Researcher: The target is a G3E-family GTPase from Gemmiger formicilis. Its site mixes exposed strand backbone, nonpolar side chains and charges of both signs, so a binder must cover greasy surface without stranding polar groups.

The target sequence is: MFTSWGHETAHKYSHDELESILTTLDSGEYGAVLRAKGIVDGGDTWYEFDMVPGEHEIRTCGPDVTGKVCVIGSQLKEHEVEELFHA

The starting 66-residue minibinder is: DNRIVEIAEMMFDADGDVEKIIRDDPDDPNIVYLYARHRGLPFAFVRNRLTGSFKFYLVSESEIPQ

The predicted pose of the binder on its target:
Amino acid sequence: MFTSWGHETAHKYSHDELESILTTLDSGEYGAVLRAKGIVDGGDTWYEFDMVPGEHEIRTCGPDVTGKVCVIGSQLKEHEVEELFHA
Amino acid sequence: DNRIVEIAEMMFDADGDVEKIIRDDPDDPNIVYLYARHRGLPFAFVRNRLTGSFKFYLVSESEIPQ
Repeated sequence: MFTSWGHETAHKYSHDELESILTTLDSGEYGAVLRAKGIVDGGDTWYEFDMVPGEHEIRTCGPDVTGKVCVIGSQLKEHEVEELFHA
Repeated sequence: DNRIVEIAEMMFDADGDVEKIIRDDPDDPNIVYLYARHRGLPFAFVRNRLTGSFKFYLVSESEIPQ
């Protein structure tokens, strides 16, 4: 059975920052992450990302009203995930 | 306010034109629920309008509002 953590966010994420966040989620440090998805403000552009164990994709996309991120897994360390995303 | 719909569509990859049932929490005006089926399974999303926090989870068929 999975659990989820999700949050809207006004934080602006660089591509390098998103790479680091997704790599950290994939490490198992914050629980057994099964998927992470988001659409976020990157400053000059917007990004959408999708992560599964062992791989992730970050793509440019059109703007949205507010950023949103979601992490799906089991035994998630939700407060630490929230801090990781600056949500 | 379509933010909970946008969250559900992101999570379902805009998968299909599924029937969505939206209900405000009767006791807390900041809490909204969205119920939908995705690939035959019933889900609920809950969003806190004040904090921007949300979750989604499987529910039973009896939990889907009529």

How do they meet?

Modeller: Every structure and binding outcome here is computed, not measured. The binder's fourth strand pairs with the target strand running from S4 to E8, while its first helix rests M10 and M11 on the target's sheet. Each variant is made from the template, the best design so far.

Researcher: Does M10I/T51H sacrifice binding strength?

Modeller: Yes, predicted strength falls sharply. Binder M10 has a backbone hydrogen bond to target K37 and lies against K37, G38, I39 and K68; isoleucine keeps only K68. Binder H51 gains a backbone hydrogen bond to target H7, and binder E6 and I7 pick up contacts, but these apparently cannot compensate.

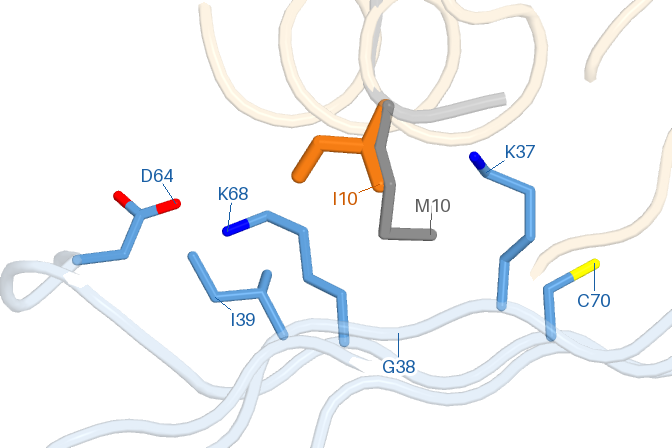
Binder M10I is shown near target K37, G38, I39 and K68, with the old side chain gray, the new one orange and target residues blue. Each close-up shows one of several predicted models, with close polar atoms joined by dashes; the description keeps to bonds found in a majority of the models.

Researcher: How would E6Y/M10V change the interaction?

Modeller: It would greatly weaken it, with no reliable pose predicted. Tyrosine removes a negative charge beside target D64, but valine may be too short to cover methionine's patch.

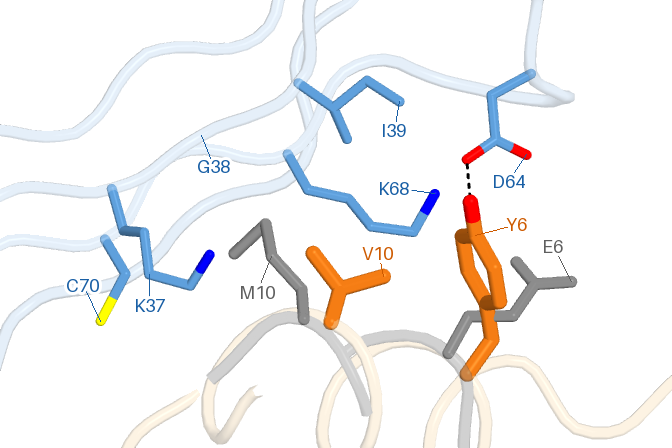
Binder E6Y/M10V is shown with target K37, I39, D64 and K68.

Researcher: Any binding penalty from G52A/F54I?

Modeller: Yes, a large predicted penalty, and the placement becomes uncertain. Binder G52 and F54 pair backbones with target E8 and G6, and F54 also contacts target H7, K68 and C70. An added methyl could crowd the pairing, or isoleucine could fill the ring's space poorly.

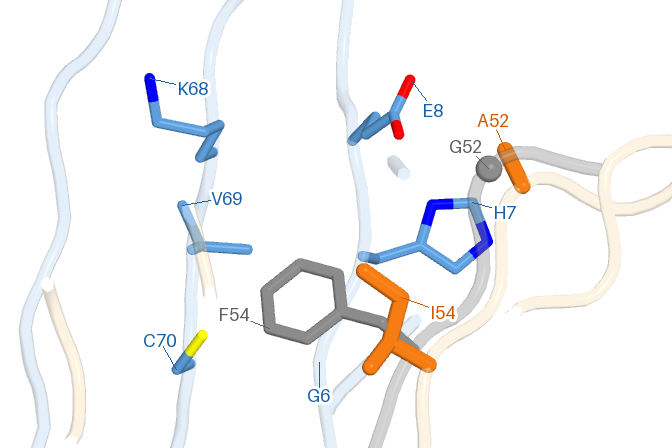
Binder G52A/F54I is shown with target G6, H7, E8 and C70.

Researcher: Classify R3E/F54V as affinity-enhancing, affinity-reducing or neutral.

Modeller: Strongly affinity-reducing in the prediction, with no dependable pose. Binder R3 forms a salt bridge with target E8, which glutamate would probably repel, and valine offers less packing surface than phenylalanine.

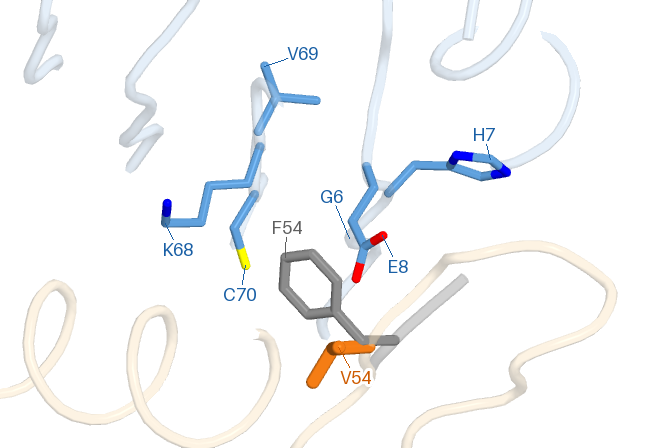
Binder F54V is overlaid on the template's pose beside target G6, H7 and C70.

Researcher: How should M11R/K55R rank against the template?

Modeller: Far below it in predicted binding, without a settled pose. Binder M11 nestles against target K37, C70 and I72, where a positive charge is plausibly unwelcome. K55R preserves the charge that pairs with target E78, making it the milder change chemically.

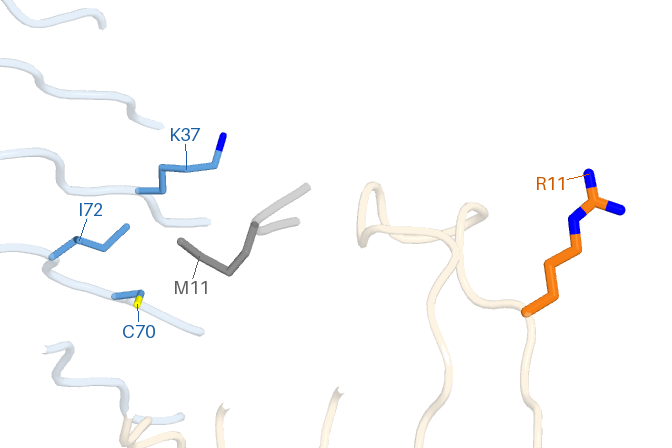
Binder M11R is overlaid on the template's pose beside target K37, C70 and I72.

Researcher: Does D13N/F54Y sacrifice binding strength?

Modeller: Yes, predicted strength drops. Binder D13 forms salt bridges with target R35 and K37; neutral asparagine only hydrogen-bonds to K37. Tyrosine keeps the strand pairing and bonds to the backbone of target V69, but trades packing against K68 for E8. Binder R3 also bonds to target T66. The lost salt bridges may outweigh these gains.

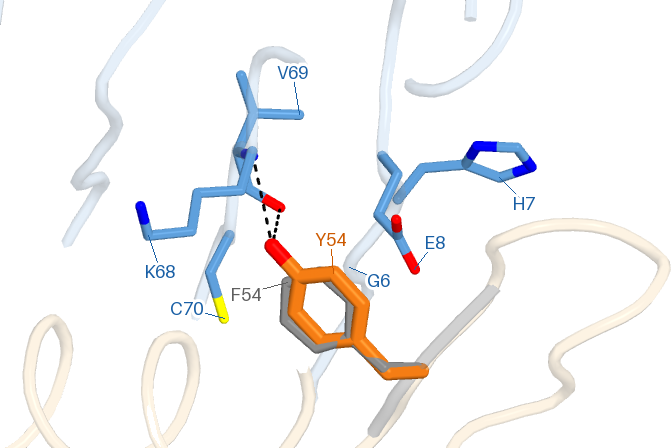
Binder F54Y is shown with target G6, E8, K68 and V69.

Researcher: How would F54M/F56N change the interaction?

Modeller: It is expected to weaken it severely, and no clear pose emerges. Binder F56 covers target F2, S4, C70 and I72. Removing both rings probably strips the strand of much of its nonpolar grip.

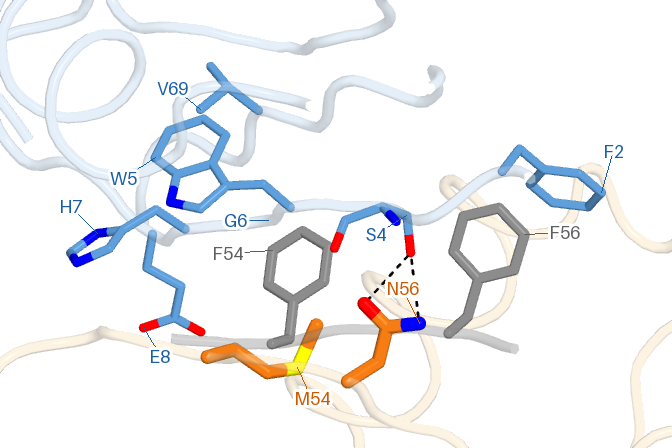
Binder F54M/F56N is shown with target F2, S4, G6 and H7.

Researcher: Any binding penalty from F54W/K55R?

Modeller: Yes, a heavy one is predicted. Binder R55 keeps lysine's contacts. Tryptophan retains the backbone pairing but leaves target C70 for E8 and V69, while binder M10 loses its packing against target K37. The larger ring may unsettle the neighboring fit.

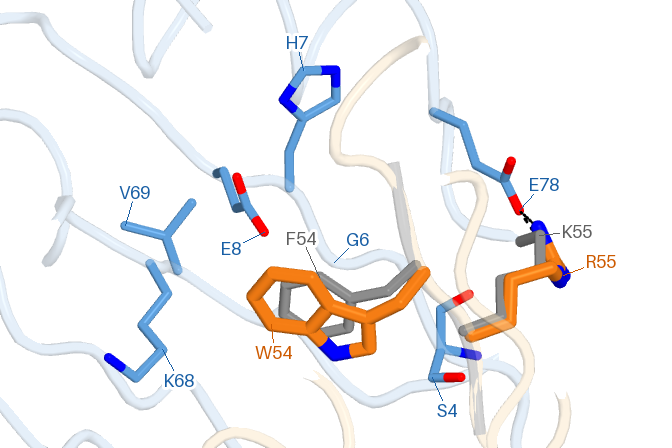
Binder F54W/K55R is shown with target S4, G6, E8, V69 and E78.

Researcher: Is M11K/D13E affinity-enhancing, affinity-reducing or neutral?

Modeller: Markedly affinity-reducing as modelled, with the pose unresolved. Lysine brings charge to a position facing target C70 and I72, and glutamate's extra length could misalign the salt bridges to target R35 and K37.

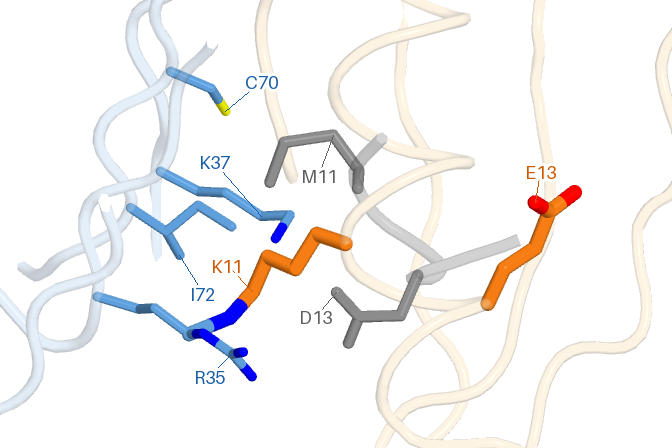
Binder M11K/D13E is shown with target R35, K37, C70 and I72.

Researcher: Where does R3H/F54M rank against the template?

Modeller: Far below in predicted binding, with no trustworthy placement. Mostly neutral histidine is unlikely to maintain arginine's salt bridge to target E8, and flexible methionine may substitute poorly for a flat ring.

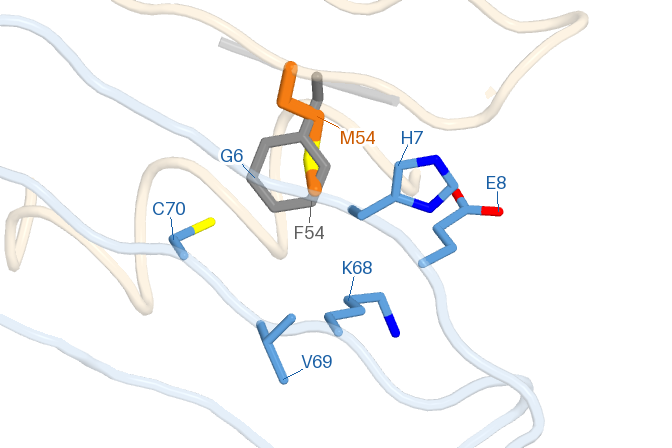
Binder F54M is shown with target G6, H7, K68 and C70.

Researcher: Does S53T/K55Y sacrifice binding strength?

Modeller: Yes, a great deal in the prediction. Threonine fits more closely than serine against target H7, and tyrosine lies against target S4 and W5. However, lysine's hydrogen bond to the S4 backbone and salt bridge to target E78 disappear, suggesting that packing cannot replace them.

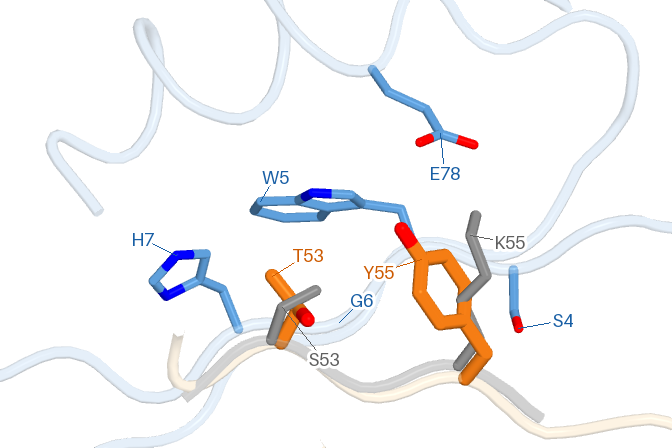
Binder S53T/K55Y is shown with target S4, W5, H7 and E78.

Researcher: How would F43V/R47Y change the interaction?

Modeller: It would weaken the modelled interaction. Valine loses a glancing contact with target F2, and tyrosine exchanges the salt bridge to target E8 for a hydrogen bond and packing. Binder I7 gains target K68, but binder M10 loses packing against K37 and D13 loses its bridge to R35, so the cost may be partly indirect.

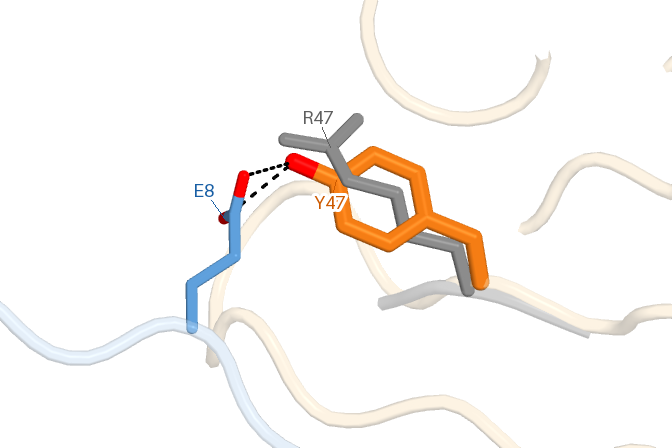
Binder R47Y is shown with target E8.

Researcher: Any binding penalty from E6S/R47L?

Modeller: None; it is a predicted bonus, and this variant becomes the template. Binder E6 sits near the like charge of target D64, whereas serine hydrogen-bonds to D64 and K68. Binder I7 also settles against target K68. Leucine gives up a salt bridge and only grazes target E8. Relieved repulsion plausibly outweighs that loss, though neither replacement is tested alone.

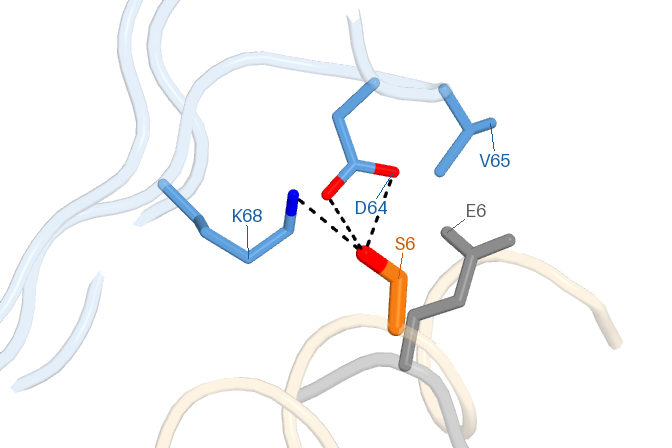
Binder E6S is shown with target D64, V65 and K68.

Researcher: Classify I7D/G52S by its effect on affinity.

Modeller: Strongly affinity-reducing as computed, and the pose changes. Binder residue 7 leaves target K68 for S4 and C70, while residue 52 loses its backbone pairing with target E8 and merely brushes T3. Either the new charge or the loss of glycine could disfavor the original arrangement.

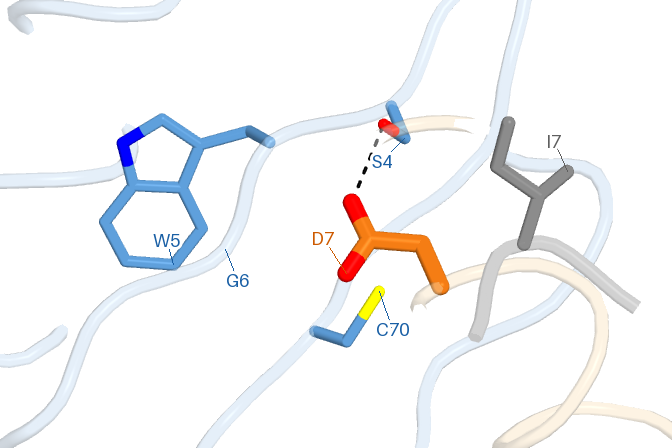
Binder I7D is shown near target S4 and C70, with the old binder overlaid on the new pose.

Researcher: How should S6D/D13K rank against the template?

Modeller: About level in predicted binding, so the template stays. Aspartate loses serine's hydrogen bonds and restores a negative charge near target D64. Lysine swaps the salt bridge with target K37 for one with E48, though near positive R59. These contacts do not readily explain the tie.

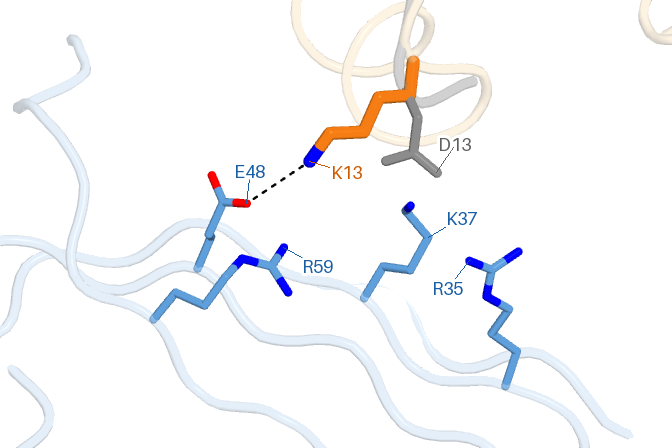
Binder D13K is shown with target R35, K37, E48 and R59.

Researcher: Does S53H/K55R sacrifice binding strength?

Modeller: No, predicted strength is roughly preserved, and the template is unchanged. Histidine adds packing against target H7, while arginine repeats lysine's bonds to target S4 and E78.

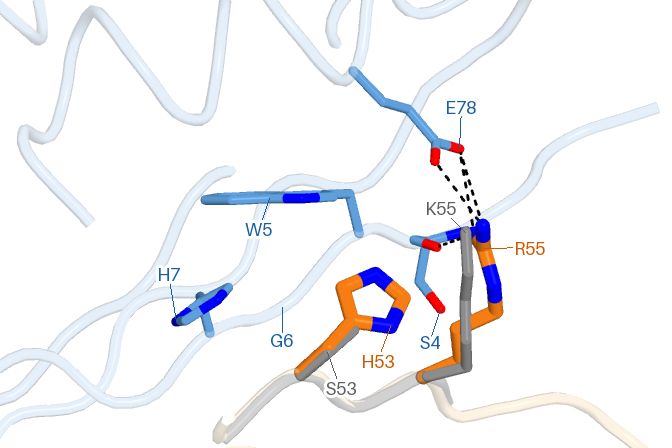
Binder S53H/K55R is shown with target S4, H7 and E78.

Researcher: How would F54Q/K55Q change the interaction?

Modeller: It is predicted to weaken it greatly, leaving no convincing pose. Glutamine probably supplies neither the ring's packing against target G6, H7 and C70 nor lysine's attraction to E78.

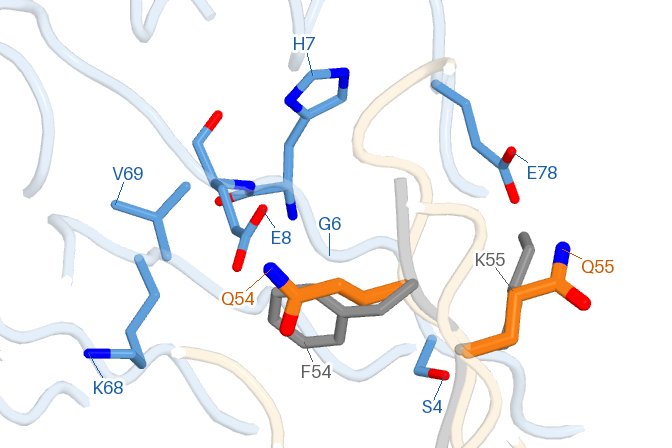
Binder F54Q/K55Q is overlaid on the template's pose beside target S4, G6, H7 and E78.

Researcher: Any binding penalty from M10E/M11R?

Modeller: Yes, a large computed penalty, with the binder's position in doubt. Both methionines become charged, and burying those charges near target I39, C70 and I72 would likely be costly.

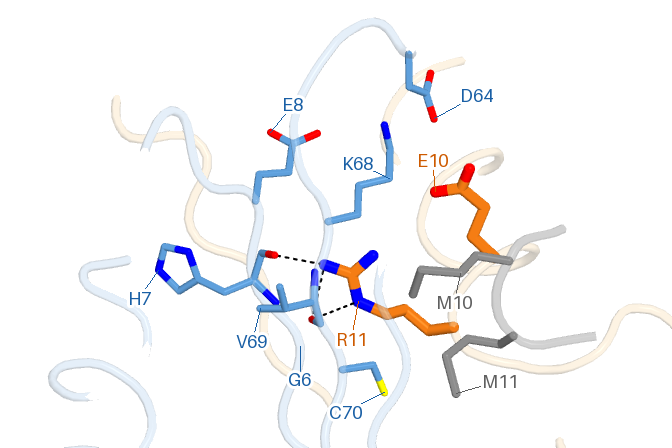
Binder M10E/M11R is shown with target E8, D64, K68 and C70.

Researcher: Is M11V/K55R affinity-enhancing, affinity-reducing or neutral?

Modeller: Affinity-enhancing in the prediction, and both replacements are kept. Valine only skims target K37 and C70, where methionine packs against these and I72. Arginine retains the bonds to target S4 and E78, while binder S6 loses its hydrogen bonds. The contacts do not explain the gain, and neither replacement can take sole credit.

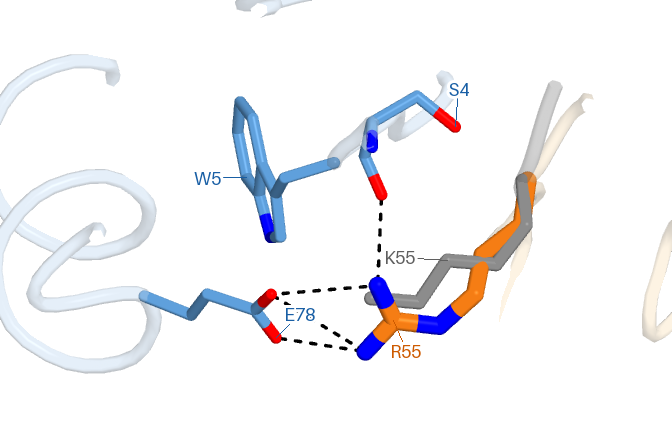
Binder K55R is shown with target S4, W5 and E78.

Researcher: Which design is best overall?

Modeller: E6S/M11V/R47L/K55R, which ranks far above the start in predicted binding and has a confidently modelled interface.

Its sequence is: DNRIVSIAEMVFDADGDVEKIIRDDPDDPNIVYLYARHRGLPFAFVLNRLTGSFRFYLVSESEIPQ

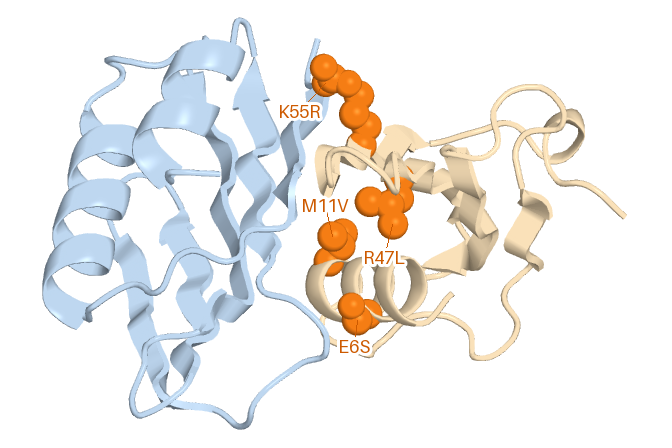
The final complex is shown with the target pale blue, the binder pale orange and side chains that differ from the start as orange spheres.

Researcher: What does this target want from a binder?

Modeller: The replacements come in pairs, so preferences at single positions are inferences. The predictions favor a binder strand that pairs with the target through G52 and F54, with phenylalanines at 54 and 56 covering the surface around target C70. They favor lysine or arginine at binder position 55, reaching target E78 and the S4 backbone.

On the binder's helix, they favor methionine at 10, nonpolar residues at 7 and 11, arginine at 3 facing target E8, and a small neutral residue at 6 beside target D64. Binder D13 suits target R35 and K37, although a variant with lysine there holds level, and the salt bridge from binder position 47 is dispensable.

The predictions argue against charge at binder positions 7, 10 or 11, shorter branched residues at 10, losing the positive charge at 55, and replacing G52 or either interface phenylalanine on that strand.